A binder for this site has to handle charge and grease side by side. The target, a bacterial DUF433 domain-containing protein, presents a stretch of helix and loop in which acidic side chains alternate with methionine, proline and leucine, with arginines nearby. Covering the nonpolar groups tends to pay, but burying a charge without a partner is costly.

Target sequence: MSDLLGRITINPKQCGGRPCIRGMRIRVSDVLDLFAAGLSAEQILEEMPDLEADDLKAALVYASRKLNHPVLVA

The starting binder, an antibody Fv: VH: QVQLVQSGAEVKKPGASVKVSCKASGYTFTNLAIHWVRQAPGQGLEWMGYINPYSGRTKYAQNFQDRVTMTRDTSISTAYMELSRLRSDDTAVYYCARRLDRFRSMAADYWGQGTTVTVSS VL: DIVMSQSPSSLSASVGDRVTITCKSSQSIYLSAFGQRQLAWYQQKPGKSPKLLIYWVSNRASGVPDRFSGSGSGTDFTLTISSLQPEDFATYYCQQSYGTYTFGQGTKLEIK

Backbone model:
Amino acid sequence: MSDLLGRITINPKQCGGRPCIRGMRIRVSDVLDLFAAGLSAEQILEEMPDLEADDLKAALVYASRKLNHPVLVA
Amino acid sequence: QVQLVQSGAEVKKPGASVKVSCKASGYTFTNLAIHWVRQAPGQGLEWMGYINPYSGRTKYAQNFQDRVTMTRDTSISTAYMELSRLRSDDTAVYYCARRLDRFRSMAADYWGQGTTVTVSS
Amino acid sequence: DIVMSQSPSSLSASVGDRVTITCKSSQSIYLSAFGQRQLAWYQQKPGKSPKLLIYWVSNRASGVPDRFSGSGSGTDFTLTISSLQPEDFATYYCQQSYGTYTFGQGTKLEIK
């Protein structure tokens, strides 16, 4: 788990400071968008030569952690 | 500055193997796939395959599947392409090229200088 | 495999001319999940490595003059040089990267 999240990088000079994969120009949200478009993990890895299975898992875990907080409706 | 520097020219006999190196600098080597492309004299470009330098995962063009091996050494930021059972029609310039650092693009923006491999009997 | 067919195989033109090179894929190269067609154009001068000009059909790579433009839809793609310069003497290749990576056979541009 902590080794997975080490794959997520945040750099103000890269990706606009948004969470990215291993210092690449690939945001966590980019990975989520691929899943939302209906691609399986296997299909993503086939089409994205730079990504690894643990990168995809890291993106999902990171996003899950960041969304796990109370939401106040105005 | 991103740079890909390839090993020098090779002259081989039919049936031998050749291993071409490609040393990357100026970026994080493990982040971007390295493609291998060859060009026979007077001919067009032919994709041979790629390697993911992080894991070593490869994909080869079908017509090279049983003769090509792509590897890397991350400690020296170097990719390798080995082509076995060489034939005279393997005479070509062999290029390494880096995938463009832009999400969803599969183009190659930086290319090595090329390695001439001559296969003659 | 997807076959990329370029036209013409060669052409001659004068400095200042508008030049158009076409490329046709044997089947669709659209990946809806990516929202982009994986079509690129490369320039190669004699004795030199290929240089990326255009990716995603119409996006110029860094440092590429704006006289180079790309367009296309479906299976038909075009590289246009709006005002040909002497340094544009080269061979041009289209490339698709849907699933595999295949190049067109090349178009040799000779300047009169």

All structures here are computed, and each change in binding reflects how a structure prediction model rates that variant's interface, with nothing measured. Binder residues carry H: or L: for the heavy or light chain, and target residues have no prefix. Numbering runs sequentially along each chain, not by an antibody scheme.

At the start, CDR-H2 lies along the target loop from Pro49 to Glu52. In CDR-H3, H:Arg99 and H:Asp101 form salt bridges with Asp50 and Arg25, while H:Phe103 and the neighboring CDR-L1 meet the surface around Leu34 and Met48. Each step modifies the running best and is compared with it.

## Step 1: H:R104P

The replacement H:R104P, in CDR-H3, is predicted to strengthen binding. Arginine and proline both only graze Met48, but the neighbors shift: H:Phe103 gains contact with Leu51, and CDR-L1 rearranges its packing. Proline restricts the backbone, so it may help by shaping the loop. It is carried forward.

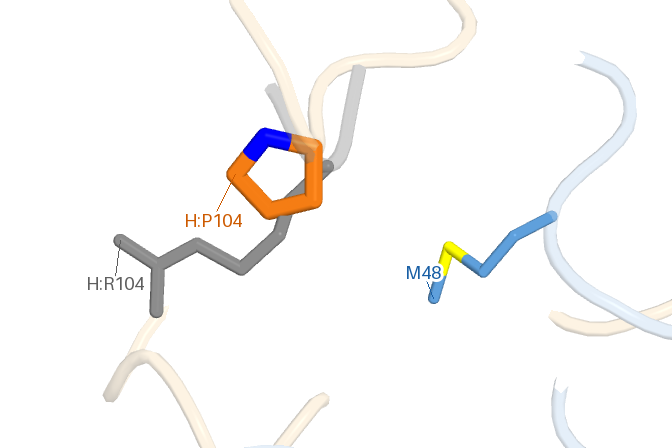
H:R104P beside Met48, with the old side chain in gray, the new one in orange and the target in blue. Throughout, dashed lines are the polar contacts of just the one model drawn; the text goes by what most predictions agree on, which may be fewer bonds.

## Step 2: H:Y54S

For H:Y54S, in CDR-H2, the predicted effect is strongly negative. Tyrosine rests against Arg22 and Glu52. Serine hydrogen bonds to both, but H:Asn52 and H:Ser55 lose their bonds to Glu52, and H:Arg57 loses its bond to the Pro49 backbone. The ring probably supports the surrounding polar network. Tyrosine stays.

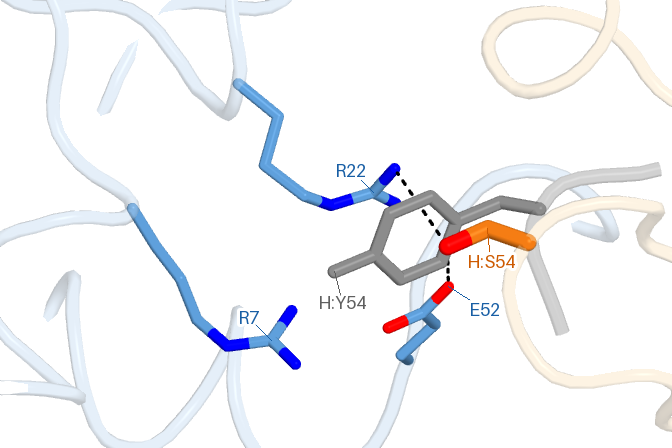
H:Y54S with target residues Arg7, Arg22 and Glu52.

## Step 3: H:N52K and H:F103Q

Together, H:N52K in CDR-H2 and H:F103Q in CDR-H3 are computed to be highly unfavorable. In the running best, H:Asn52 hydrogen bonds to Glu52 and the Pro49 backbone, while H:Phe103 sits among Ile26, Asp30, Leu34, Met48 and Leu51. The variant cannot be placed reliably on the target, so its contacts are unknown and the blame cannot be divided. Neither replacement is kept.

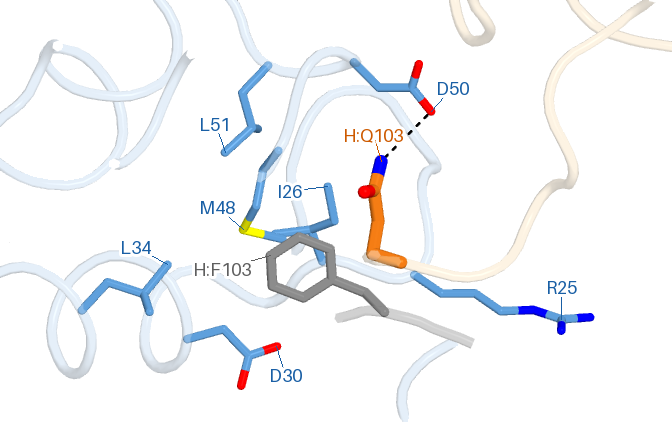
H:F103Q with target residues including Ile26, Asp30, Leu34 and Met48.

## Step 4: H:K59T and L:Y101V

Pairing H:K59T in CDR-H2 with L:Y101V in CDR-L3 is predicted to weaken binding. The lysine's salt bridge to Glu46 disappears, as does the tyrosine's faint contact with Pro49, and neither shorter side chain keeps a steady hold on the target. The lost charge pair is a plausible cause, though either replacement could contribute. Both are dropped.

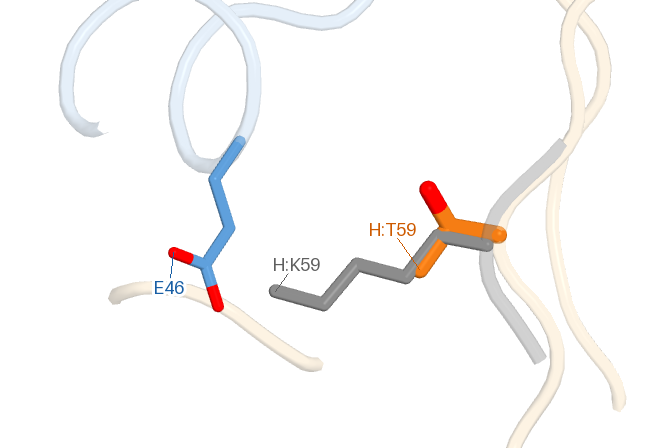
H:K59T beside the target's Glu46.

## Step 5: H:M106I

H:M106I, in CDR-H3, leaves predicted binding about the same. Methionine lies against Met48 and Pro49, whereas isoleucine only brushes them and Glu47. Since looser packing costs so little, the methionine's nonpolar contact seems to be a minor contributor. The running best is unchanged.

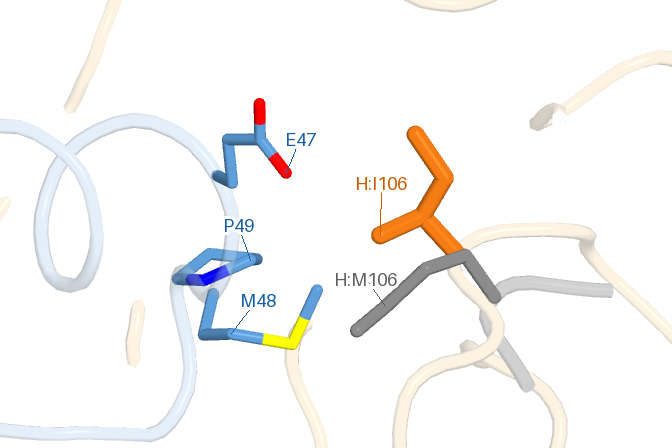
H:M106I with target residues Glu47, Met48 and Pro49.

## Step 6: H:F103R

H:F103R is predicted to weaken binding sharply. The phenyl ring occupies the largely nonpolar patch around Ile26, Leu34, Met48 and Leu51, where a charged group would probably pay heavily for shedding water. That remains an inference, because the arginine variant has no trustworthy modelled position. Phenylalanine is retained.

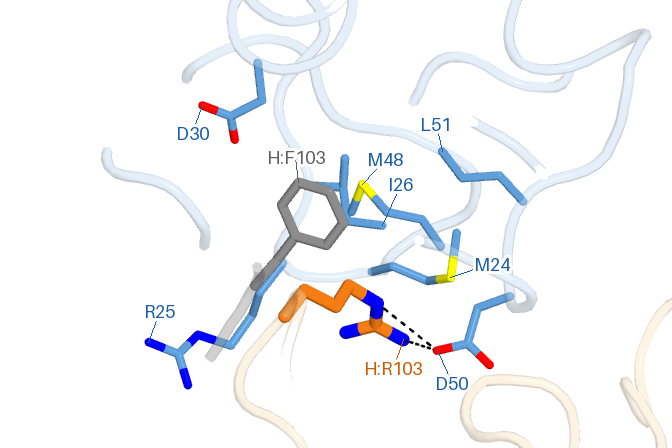
H:F103R with target residues including Ile26, Asp30, Met48 and Leu51.

## Step 7: H:M106N and L:Y98S

With H:M106N in CDR-H3 and L:Y98S in CDR-L3, the predicted effect is positive. Asparagine trades methionine's contact with Met48 and Pro49 for a hydrogen bond to the Glu47 backbone. Serine also hydrogen bonds to Glu47, where tyrosine has no lasting target contact. Small polar groups appear to suit this acidic spot, although neither replacement can be credited alone. Both join the running best.

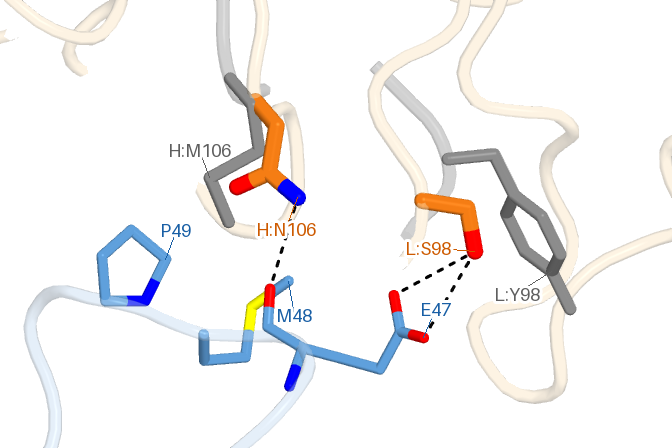
H:M106N and L:Y98S with target residues Glu47, Met48 and Pro49.

## Step 8: H:Y54F and L:S98W

The combination of H:Y54F and L:S98W is computed to be unfavorable. Phenylalanine preserves the ring's contact with Arg22, while tryptophan leans on Glu47 without serine's hydrogen bond. That makes the tryptophan the likelier cause, but the missing tyrosine hydroxyl may matter too. The pair is set aside.

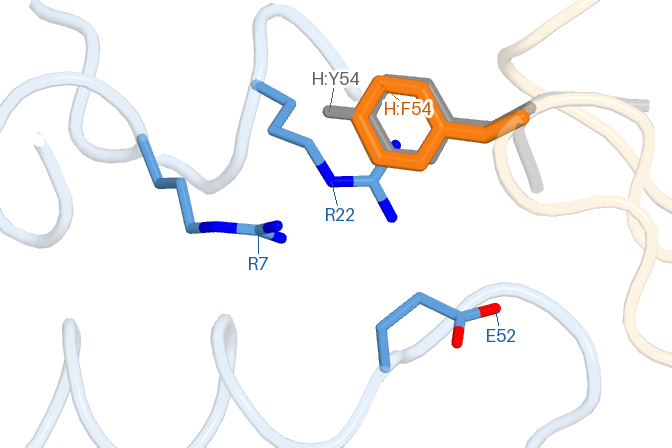
H:Y54F with target residues Arg7, Arg22 and Glu52.

## Step 9: H:F103L

H:F103L has a large negative predicted effect. Leucine still reaches Ile26 and Met48 but gives up the ring's contacts with Asp30, Leu34 and Leu51. Being hydrophobic is apparently not enough here: the patch seems to need the breadth of a flat ring. The running best keeps phenylalanine.

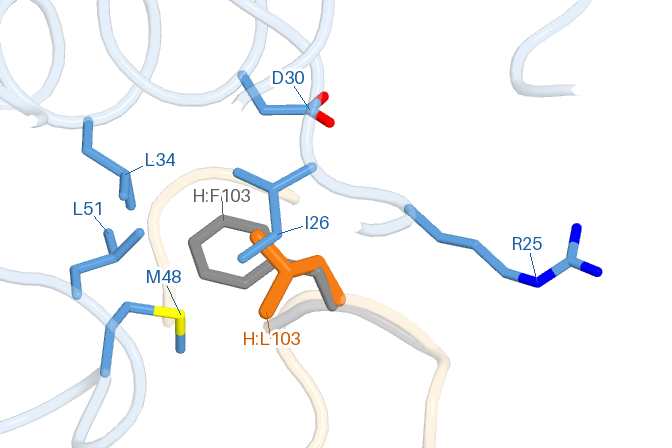
H:F103L with target residues including Ile26, Asp30, Leu34, Met48 and Leu51.

## Step 10: H:N31L

In CDR-H1, H:N31L is computed to be roughly neutral. Asparagine rests on Met24, and leucine keeps that contact while extending to Gly23. The extra contact brings no clear benefit, which suggests a tolerant position. The replacement is not carried forward.

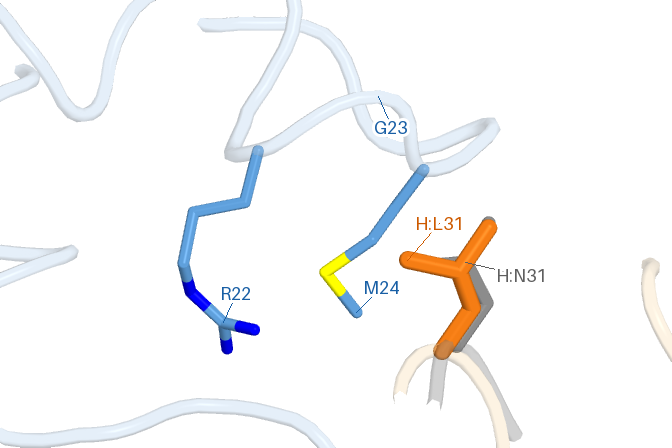
H:N31L near the target's Arg22, Gly23 and Met24.

## Step 11: H:N52R and L:S98P

H:N52R with L:S98P is predicted to weaken binding. Asparagine bonds to Glu52 and the backbone of Pro49 and Asp50. Arginine instead bonds to the backbone of Leu45, Pro49 and Leu51, while H:Arg57 loses its own bonds to the latter two, as if the arginines compete. Proline, meanwhile, cannot make serine's bond to Glu47 and only skims that residue and Glu46. Either change could be responsible, and neither is kept.

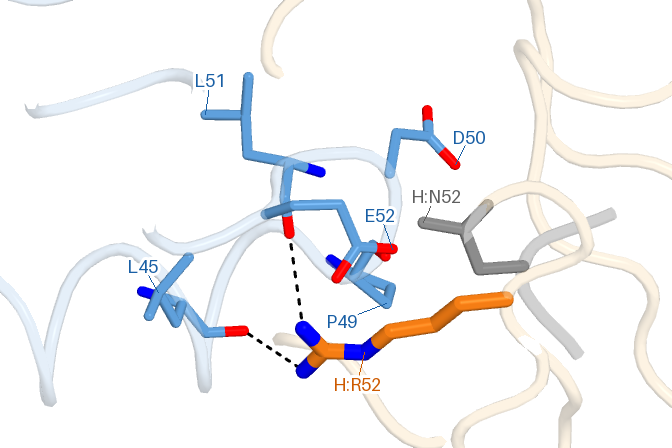
H:N52R with target residues Leu45, Pro49, Asp50, Leu51 and Glu52.

## Step 12: H:P104R and L:V57T

The predicted effect of H:P104R plus L:V57T, in CDR-L2, is negative. Proline now sits against Met48, whereas the restored arginine makes only glancing contact with Asp33, Leu34 and Met48, and H:Phe103 loses Leu51. Neither valine nor threonine engages the target steadily. Read alongside step 1, this points to the loss of proline. The running best stands.

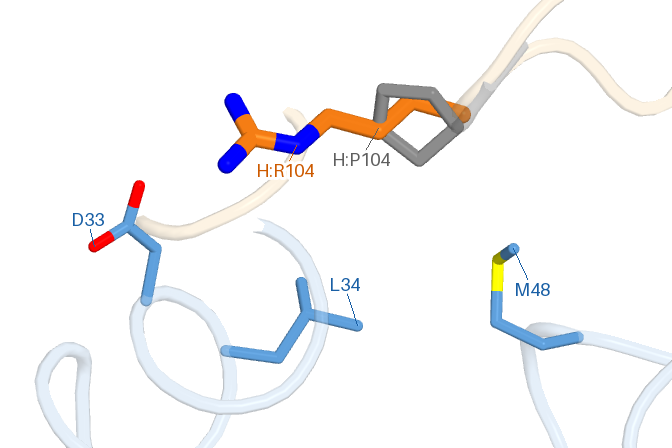
H:P104R with target residues Asp33, Leu34 and Met48.

## Step 13: H:N52V and L:S98R

Predicted binding hardly moves with H:N52V and L:S98R. Valine gives up asparagine's hydrogen bonds for nonpolar contact with Pro49, and arginine replaces serine's hydrogen bond to Glu47 with a salt bridge. A loss and a gain may cancel, or both replacements may simply be tolerated. Neither is adopted.

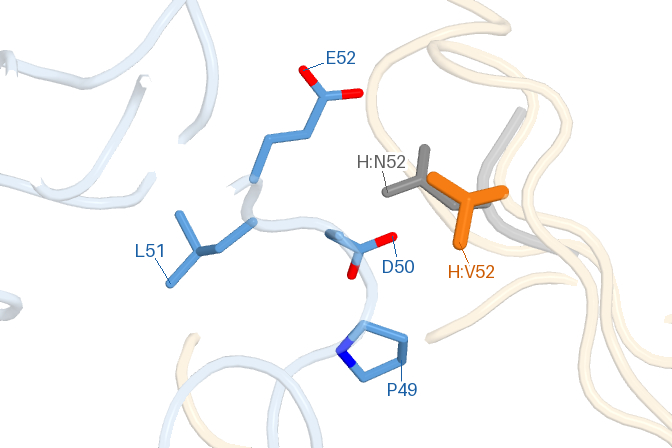
H:N52V with target residues Pro49, Asp50, Leu51 and Glu52.

## Step 14: H:F103R

Made on the current running best, H:F103R is computed to be unfavorable. Arginine finds no stable contact in the patch that phenylalanine covers, even with Asp30 available as a charge partner, and H:Asp101 loses its packing against Arg25. This supports reading the patch as essentially nonpolar. Phenylalanine remains.

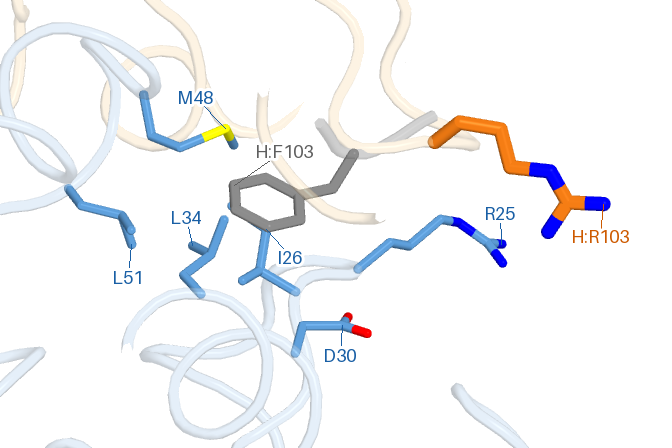
H:F103R with target residues including Arg25, Ile26, Asp30 and Leu34.

## Step 15: H:N106F

H:N106F is predicted to weaken binding. The ring spreads over Glu47, Met48 and Pro49, but asparagine's bond to the Glu47 backbone is gone, and L:Ser98 loses its bond to Glu47 as well. Added nonpolar contact seems a poor exchange for these polar partners, so asparagine stays.

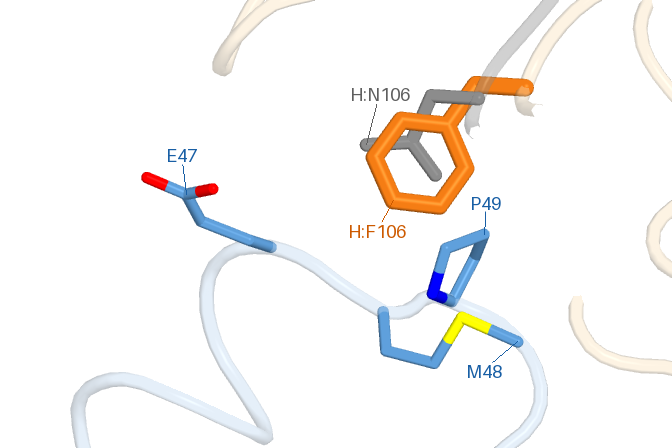
H:N106F with target residues Glu47, Met48 and Pro49.

## Step 16: H:L32F

H:L32F, in CDR-H1, is computed to be favorable. Leucine and phenylalanine each make only marginal contact with Asp50, so direct contacts do not explain the result. Elsewhere, H:Tyr54 gains packing against Arg7 and Glu52, while H:Ser55 loses packing against Glu52 and H:Phe103 against Leu51. The larger ring may act by adjusting the loops. It enters the running best.

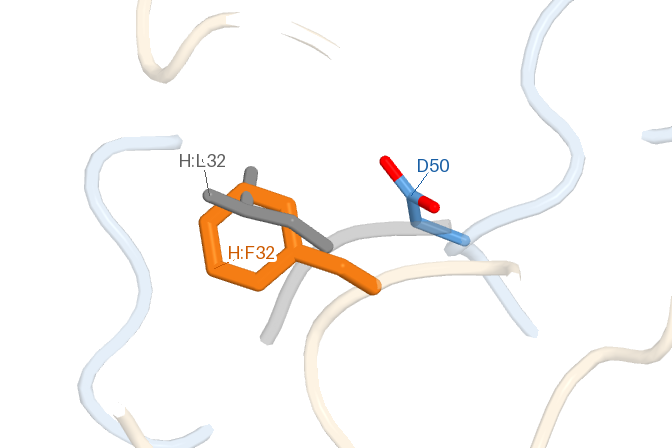
H:L32F beside the target's Asp50.

## Step 17: L:S32N

For L:S32N, in CDR-L1, the predicted effect is negligible. Neither serine nor asparagine holds a consistent contact with the target, and a new contact between L:Phe34 and Asp33 brings no evident advantage. Serine is kept.

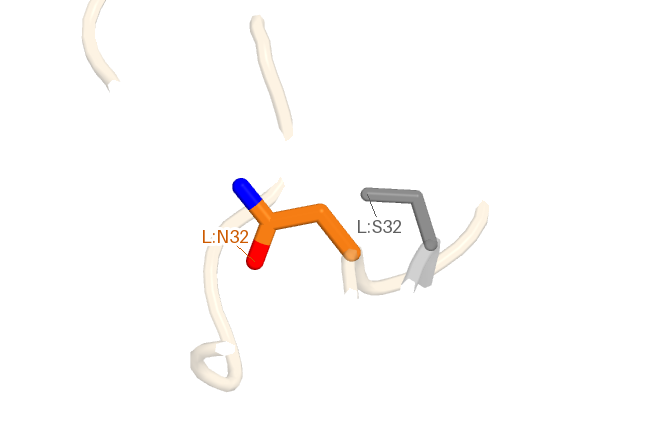
L:S32N, with no target residue close enough to be drawn.

## What the predictions favor

The best design overall comes from step 16 and carries H:L32F, H:R104P, H:M106N and L:Y98S. It is predicted to bind far better than the start, and its interface is modelled with confidence.

Its sequence: VH: QVQLVQSGAEVKKPGASVKVSCKASGYTFTNFAIHWVRQAPGQGLEWMGYINPYSGRTKYAQNFQDRVTMTRDTSISTAYMELSRLRSDDTAVYYCARRLDRFPSNAADYWGQGTTVTVSS VL: DIVMSQSPSSLSASVGDRVTITCKSSQSIYLSAFGQRQLAWYQQKPGKSPKLLIYWVSNRASGVPDRFSGSGSGTDFTLTISSLQPEDFATYYCQQSSGTYTFGQGTKLEIK

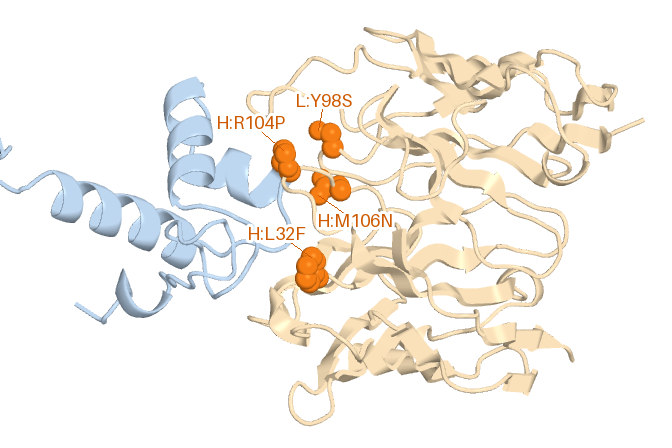
The whole final complex, with the target in pale blue, the binder in pale orange and the side chains that differ from the start as orange spheres.

The predictions most clearly favor aromatic rings at H:103 and H:54. H:Phe103 covers the patch around Ile26, Leu34 and Met48, where leucine and arginine both fare poorly. H:Tyr54 lies against Arg7, Arg22 and Glu52, and serine is no substitute even though it makes hydrogen bonds. Proline at H:104 and phenylalanine at H:32 also help, probably through loop shape.

Along the acidic stretch, the predictions favor polar partners. H:Asn106 and L:Ser98 hydrogen bond to Glu47, H:Arg99 pairs with Asp50, and H:Asn52, H:Ser55 and H:Arg57 engage Glu52 and the nearby backbone. Several of these residues are never varied, nor is H:Asp101 opposite Arg25, so the case for them rests on modelled contacts alone. There is some latitude, since valine at H:52 is tolerated together with arginine at L:98, while lysine at H:59 looks worth keeping on the evidence of a paired replacement.

The changes to avoid, by these predictions, are shrinking the rings at H:103 and H:54, putting charge into the nonpolar patch, and trading the hydrogen bonds at Glu47 for aromatic bulk. Long basic side chains at H:52 are also suspect, though they appear only alongside other replacements.